Biochemist: This site on kinesin light chain offers a leucine-rich helical surface bordered by polar and acidic groups. How does a minibinder cover the greasy part while satisfying its edges?

The target is: MSKDPKDQSVLMLHLAVTLYHLRQDEEAEKLALEVVQVREESFGKKSLPVGEALDCLVSIQTRLEREDSGILANLKRILSIQEELGCRNEEILTTLKKLLFYVNKMGLKDEKPALQRRLHYLKTRLKQRIPV

The starting binder is: MSKEEMAEQLFELIKKIFESIKELYEEMKEEGLFDDEEEKKEFLSLIFFFAEAVLLFLNTVKISDDMEKQLVEILREVDSIIDEVEFN

Predicted complex (target, then binder):
């Protein structure tokens, strides 16, 4: 048996993703929640492994139509982790698009402009890679 | 929970998931869904991803000879399913 919690949580996450693709979403959610907990204890709450597990969990909970506010909170956690750890702009952009989707769905008009500005800024930075 | 008990629980989960994959395979085959390239691609992605989990278990968990034999047999069945899906 592997003694490394990271190895164990990698296997558990693989199985959660497999269950998700099999459309066994409630079982997938249960396992993904357990992965988040194991990784929080092993790597800390603001760690890349936790962010990865949360991203999987968000996908599952979105299809299960779980409470929007909980999904939004998890997306904000993912963004905070990505920004603190200096993740690639493409990954941050993906998270911002998901955040904007939920802010729109929930009618949070006060939060929308700031997210749109951050999204536009990152898109502009990514497009400026081609000199003429 | 002991590490041996966790290994047995993950082993039983892998077997349960494999039975679900085989049921999906038979349903998709019966419905002619492997003729649709997008459905075929999604199934292959699923079964390859599952195979990676089985390989990870085999490479990182100390297991009995009996568990190893069962997991290796699962991988052989996975290979057979992949061959049939790709070439039919």
């Amino acid at each position: 048996m592997s003694k490394d919690p990271k190895d164990q949580s990698v296997l558990m996450l693989h199985l959660a993703v497999t269950l998700y693709h099999l459309r066994q979403d409630e079982e997938a959610e249960k396992l993904a929640l357990e992965v988040v907990q194991v990784r929080e204890e092993s790597f800390g709450k603001k760690s890349l492994p936790v962010g990865e597990a949360l991203d999987c969990l968000v996908s599952i909970q979105t299809r299960l139509e779980r409470e929007d506010s909980g999904i939004l909170a998890n997306l904000k956690r993912i963004l905070s982790i990505q920004e603190e750890l200096g993740c690639r702009n493409e990954e941050i952009l993906t998270t911002l698009k998901k955040l904007l989707f939920y802010v729109n769905k929930m009618g949070l008009k006060d939060e929308k402009p700031a997210l749109q500005r951050r999204l536009h800024y990152l898109k502009t930075r990514l497009k400026q890679r081609i000199p003429v | 929970m002991s590490k041996e008990e966790m290994a047995e629980q993950l082993f039983e989960l892998i077997k349960k998931i494999f039975e679900s994959i085989k049921e999906l395979y038979e349903e998709m085959k019966e419905e002619g869904l492997f003729d649709d390239e997008e459905e075929k691609k999604e199934f292959l992605s699923l079964i390859f991803f599952f195979a990676e989990a089985v390989l990870l278990f085999l490479n990182t968990v100390k297991i009995s000879d009996d568990m190893e034999k069962q997991l290796v047999e699962i991988l052989r069945e996975v290979d057979s399913i992949i061959d049939e899906v790709e070439f039919n």

Structural biologist: It lays two helices against that surface. All the structures and outcomes here are computed, and none has been measured.

Biochemist: Which way does binding move with the binder mutations Lys16 to Arg, Ile21 to Leu and Leu56 to Ile?

Structural biologist: The prediction stays flat, so none is kept. Positions 16 and 21 retain their partners, target Glu27 and Leu22. Position 56 stays on target Leu11 and trades Val10 for His14.

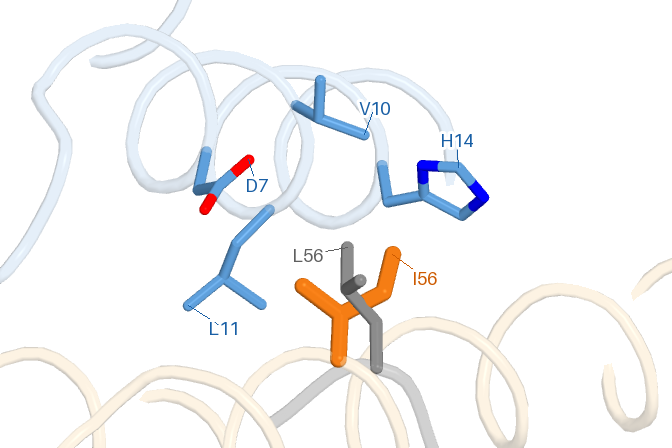
Leu56 to Ile near target Val10, Leu11 and His14, with the old side chain gray, the new one orange and target residues blue. These views use one predicted model apiece and draw its polar contacts as dashes; the text counts only contacts that most of the models share.

Biochemist: Does a variant with Gln9 to Arg, Phe49 to Ile and Glu52 to Ser have less affinity?

Structural biologist: No, it is predicted to have more, and all three carry forward. Gln9 has no steady partner, whereas Arg9 forms a salt bridge with target Glu34. That may explain the gain, since position 49 still meets target His14 and Val17, and 52 still only grazes His14.

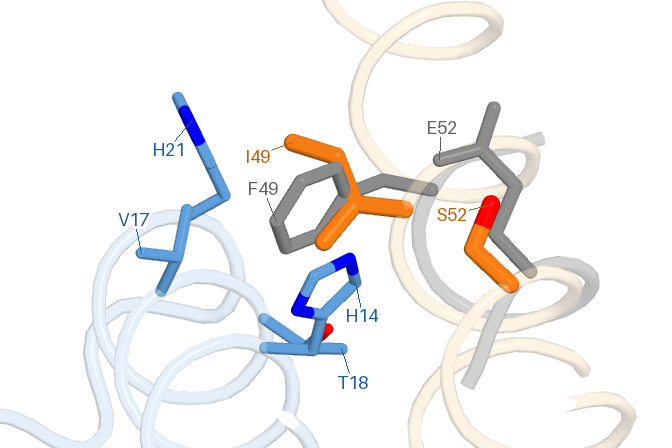
Phe49 to Ile and Glu52 to Ser near target His14 and Val17.

Biochemist: Arg9 to Thr with Asn59 to Asp would impair recognition. True?

Structural biologist: True, as modelled. Short, neutral threonine loses the bridge to target Glu34, the likely cause, as neither residue at 59 makes steady contact.

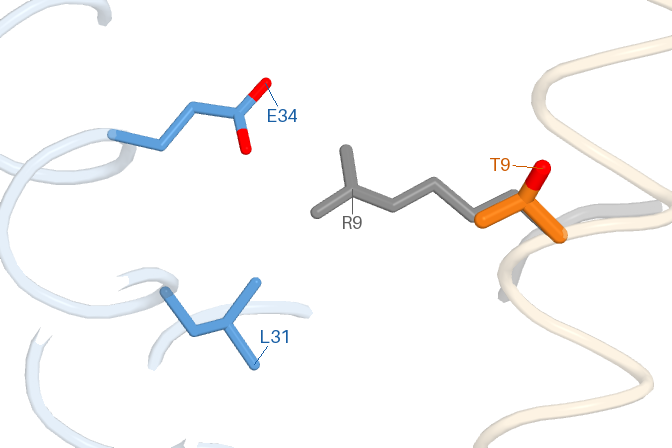
Arg9 to Thr near target Leu31 and Glu34.

Biochemist: Would Arg9 to Asn, Leu46 to Trp and Phe50 to Asn make binding weaker or stronger?

Structural biologist: Far weaker, by prediction, with no reliable bound arrangement to inspect. Beforehand, Arg9 pairs with target Glu34, Leu46 covers target Thr18, His21 and Leu22, and Phe50 also meets Thr18. Lost charge and disturbed packing could both contribute.

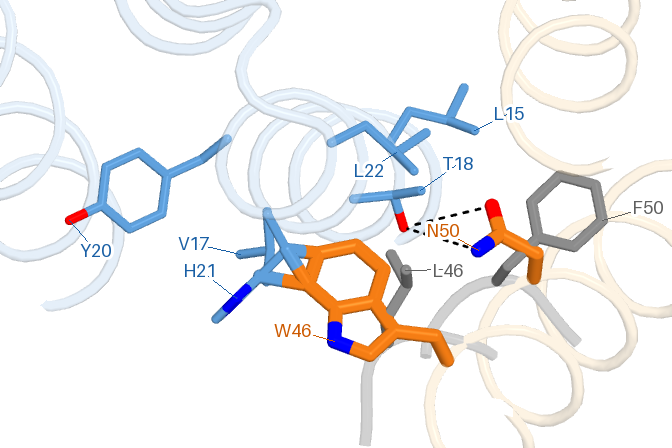
Leu46 to Trp and Phe50 to Asn near target Thr18, His21 and Leu22.

Biochemist: So if I introduce Met6 to Gln, Ile21 to Met and Ala53 to Gln, does binding go down?

Structural biologist: Yes, predicted binding drops sharply. Ala53 sits against target Leu15, while glutamine meets Leu11 and His14 instead. Binder Leu10, Ile49 and Phe50 all lose packing, suggesting that the larger polar side chain disrupts a close fit. Contacts at 6 and 21 change little.

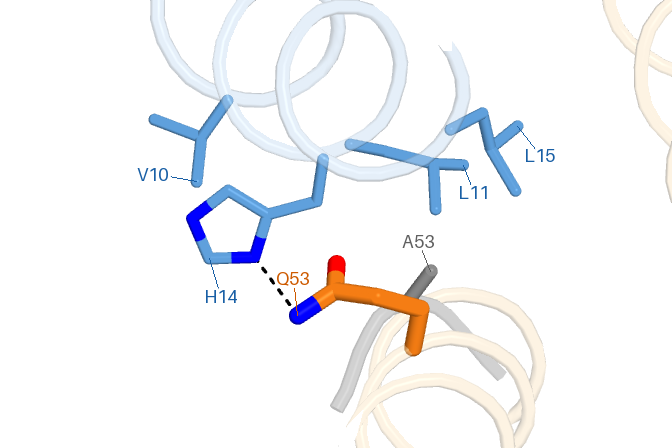
Ala53 to Gln near target Leu11, His14 and Leu15.

Biochemist: Where does binding go with Leu10 to Met, Leu13 to Ala and Phe57 to Asn?

Structural biologist: Downward, in the prediction. Positions 10 and 57 still contact target Leu11, but Ala13 scarcely reaches target Leu15, which leucine covers. Less buried hydrocarbon is a plausible cost.

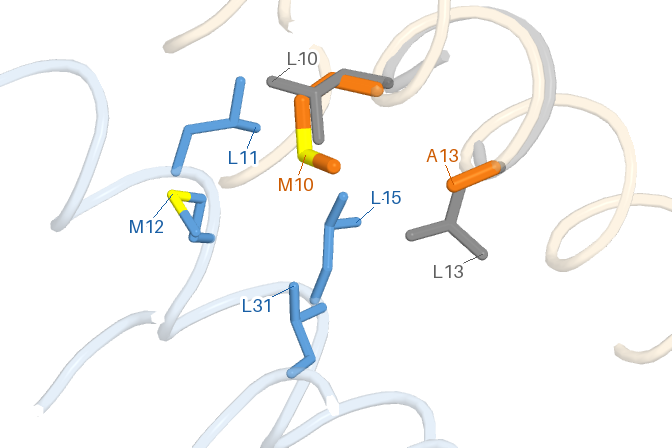
Leu10 to Met and Leu13 to Ala near target Leu11, Met12 and Leu15.

Biochemist: Is less affinity retained with Ile17 to Phe, Ile21 to Phe and Phe50 to Gln?

Structural biologist: Yes, much less is expected, and the binder cannot be placed confidently. The isoleucines lie against target Leu15, Leu19 and Leu22, where rigid rings may not fit. The ring against target Thr18 also becomes a polar amide.

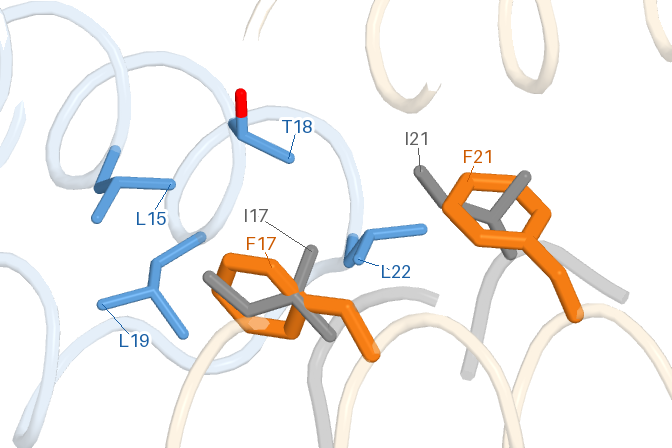
Ile17 to Phe and Ile21 to Phe near target Leu15, Leu19 and Leu22.

Biochemist: Ile17 to Phe, Phe57 to Leu and Asn59 to Gln would hurt recognition. True?

Structural biologist: True, severely, in the prediction, again without a trustworthy complex. Phe17 is common to both trials, hinting at crowding near target Leu15 and Leu19, although removing the ring beside target Leu11 could also matter.

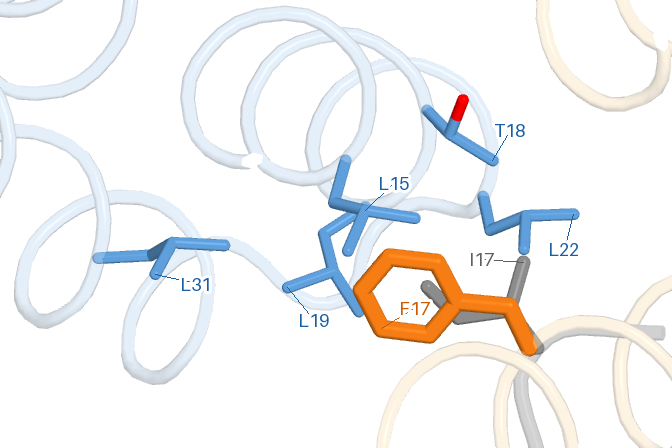
Ile17 to Phe near target Leu15 and Leu19.

Biochemist: Weaker or stronger with Arg9 to Tyr, Leu13 to Pro and Leu56 to Tyr?

Structural biologist: Much weaker, as computed, and the new contacts are uncertain. Proline may distort the first helix where it faces target Leu15. Tyr9 lacks the charge for target Glu34, and Tyr56 adds bulk where leucine meets target Val10 and Leu11.

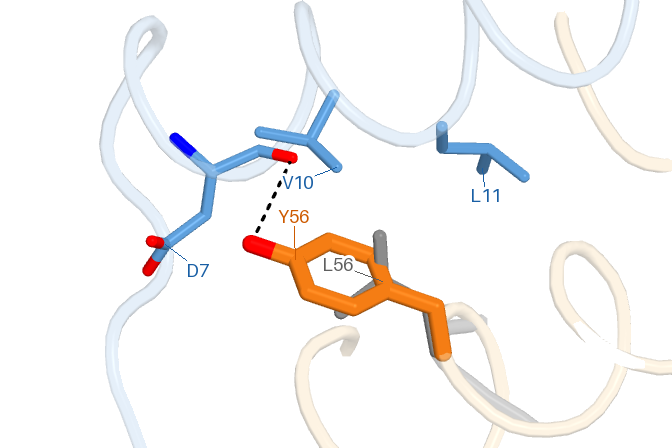
Leu56 to Tyr near target Val10 and Leu11.

Biochemist: If I introduce Ile17 to Leu and Asn59 to Ala, does binding fall?

Structural biologist: No, predicted binding rises, making this the best design so far. Ile17 contacts target Leu15 and Leu19; leucine contacts Thr18, Leu19 and Leu22. Binder Leu10 and Leu13 also gain target Leu15 and Leu19, respectively. Moving the side chain's branch may improve the meshing, though Ala59, which has no steady target contact, could help by favoring a helix.

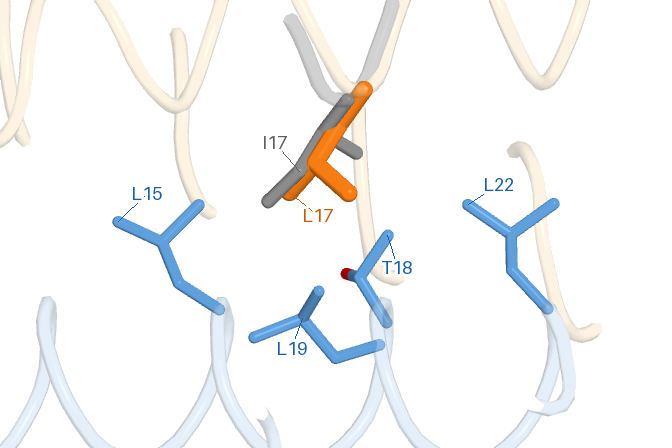
Ile17 to Leu near target Leu15, Thr18, Leu19 and Leu22.

Biochemist: Which direction does binding take with Lys16 to Arg, Ser20 to Asp and Ala51 to Arg?

Structural biologist: Upward, as modelled, and all three are kept. Arg16 preserves the bridge to target Glu27 and adds a hydrogen bond to Gln24. Asp20 keeps serine's bond to that glutamine but leaves target Leu22, while 51 has no steady partner. The richer polar network may help, but Arg16 also appears in the flat first trial, so it cannot take sole credit.

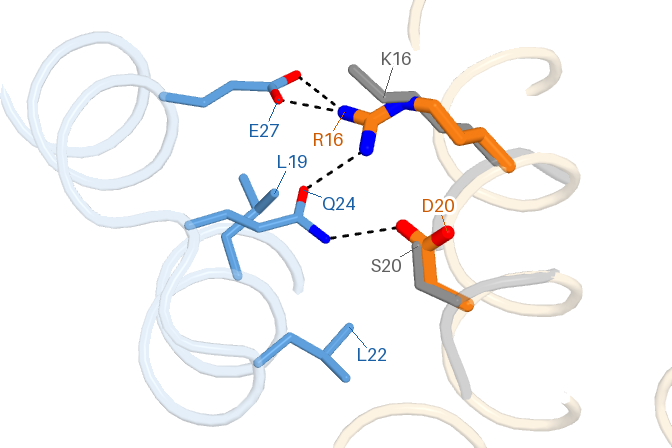
Lys16 to Arg and Ser20 to Asp near target Gln24 and Glu27.

Biochemist: Does Leu44 to Ile with Lys62 to Val leave less affinity than the best design so far?

Structural biologist: No, predicted affinity is about the same, and neither is adopted. Position 44 stays off the interface, and loop position 62 loosens its contact with target Met1 at little apparent cost.

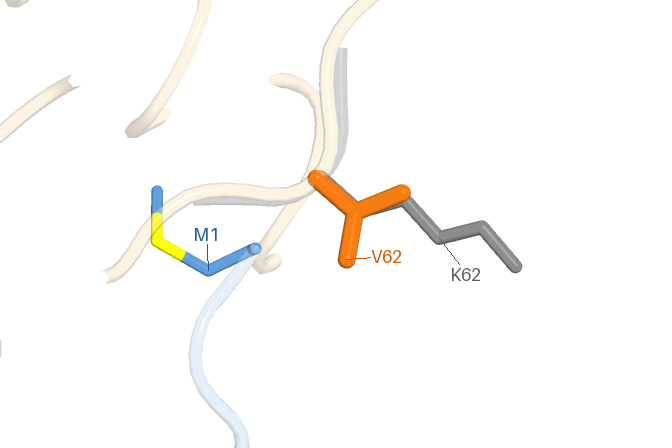
Lys62 to Val near target Met1.

Biochemist: Met6 to Gln with Ile21 to Thr would impair recognition. True?

Structural biologist: Not true; modelled recognition holds steady, so the design stays as it is. Either residue at 6 only brushes the target. Thr21 barely reaches target Leu22, suggesting that isoleucine's closer packing is dispensable here.

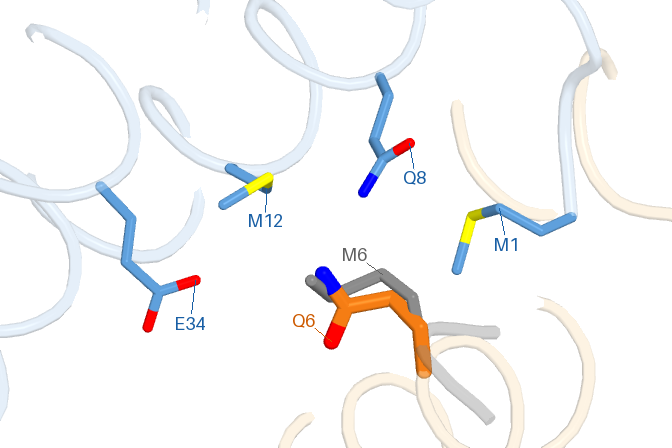
Met6 to Gln near target Gln8, Met12 and Glu34.

Biochemist: Would Glu4 to Asp, Leu46 to Phe and Ala53 to Phe weaken binding or strengthen it?

Structural biologist: Weaken it greatly, by prediction. Phe53 spreads beyond target Leu15 to Thr18, Leu19 and Leu22, and the binder shifts. Phe46 retains only target Leu22, position 4 loses target Met1, and Arg9 switches from target Glu34 to Glu27. As with glutamine, bulk at 53 may force the helices out of position.

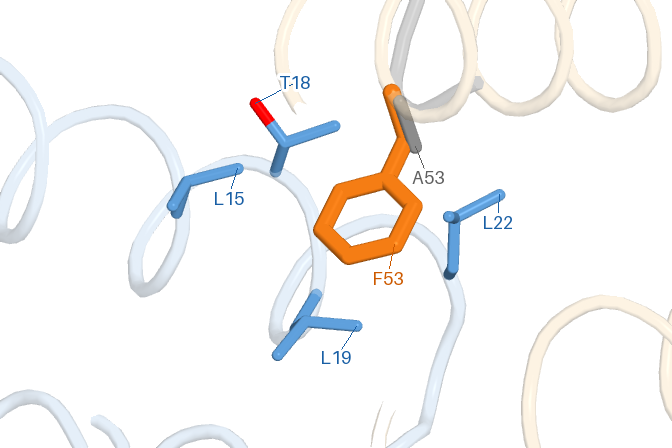
Ala53 to Phe near target Leu15, Thr18, Leu19 and Leu22, with the old binder laid onto the new pose.

Biochemist: If I introduce Glu4 to Leu, Leu17 to Tyr and Lys62 to His, does binding drop?

Structural biologist: Yes, a steep drop is predicted. Tyr17 adds target Leu15 and a hydrogen bond to Glu27, but binder Leu10 loses target Met12 and Leu15. Contacts from 4, 7 and 62 to target Met1 fade or vanish. The ring may gain its contacts at its neighbors' expense.

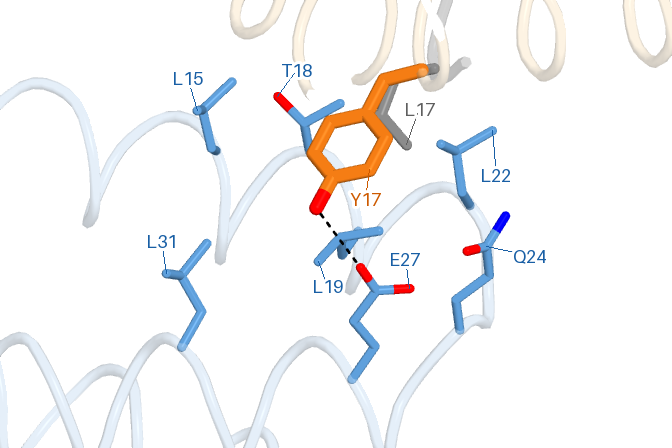
Leu17 to Tyr near target Leu15, Thr18, Leu19 and Glu27.

Biochemist: How does binding move with Phe57 to Met and Lys62 to Phe?

Structural biologist: It stays level in the prediction, so neither carries forward. Methionine covers target Leu11, apparently an adequate nonpolar substitute for the ring, while 62 moves from target Met1 to Lys3.

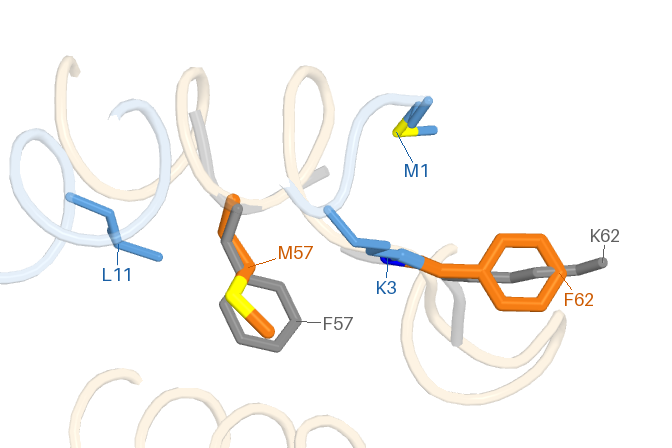
Lys62 to Phe and Phe57 to Met near target Met1, Lys3 and Leu11.

Biochemist: Is affinity lower with binder Lys3 to Leu, Val61 to Phe and Lys62 to Ile?

Structural biologist: No, expected affinity is similar, and these are not kept. All three positions lose target Met1, but Phe61 reaches target Leu11 and binder Thr60 gains target Gln8, perhaps compensating.

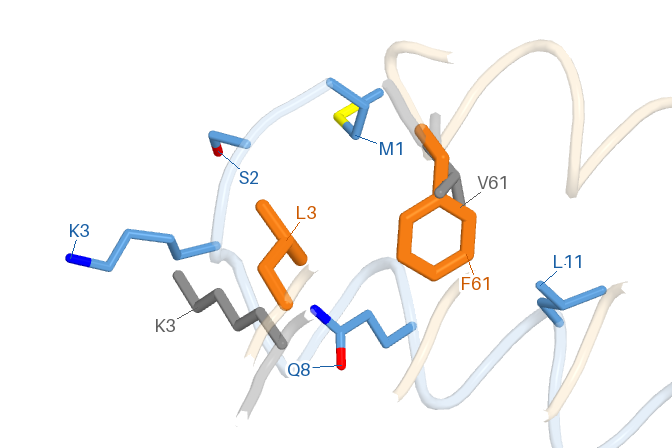
Binder Lys3 to Leu and Val61 to Phe near target Met1, Lys3 and Leu11.

Biochemist: Which design is best overall?

Structural biologist: The one combining Gln9 to Arg, Lys16 to Arg, Ile17 to Leu, Ser20 to Asp, Phe49 to Ile, Ala51 to Arg, Glu52 to Ser and Asn59 to Ala. It is predicted to bind far better than the start, with a confidently modelled interface.

Its sequence is: MSKEEMAERLFELIKRLFEDIKELYEEMKEEGLFDDEEEKKEFLSLIFIFRSAVLLFLATVKISDDMEKQLVEILREVDSIIDEVEFN

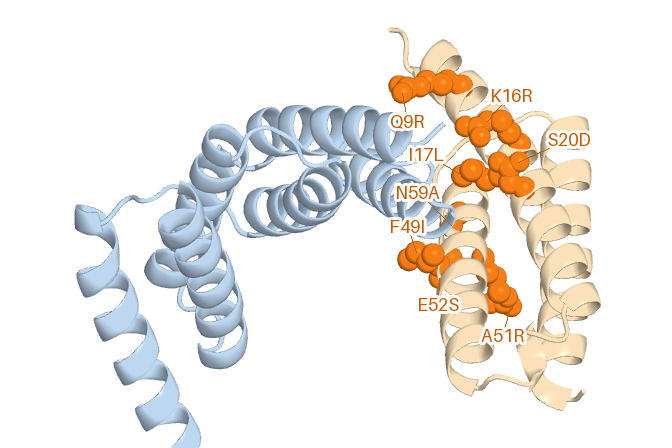
The final complex, with the target pale blue, the binder pale orange and side chains that differ from the start as orange spheres.

Biochemist: So what does this target want from a binder?

Structural biologist: The predictions favor a close-fitting nonpolar core. Binder leucines 10, 13 and 17 cover target Leu11, Leu15 and Leu19, backed by Leu46, Ile49, Phe50, small Ala53 and nonpolar residues at 56 and 57 on the binder's second helix. At the rim, they favor Arg9 facing target Glu34, Arg16 facing target Glu27 and Gln24, and a hydrogen-bonding residue at 20. Binder positions 61 and 62 appear tolerant.

Because the mutations come in groups, each position's role is an inference. Still, the predictions argue against aromatic rings at 17 or 46, bulk at 53, polar amides at 50, alanine or proline at 13, and losing the positive charge at 9.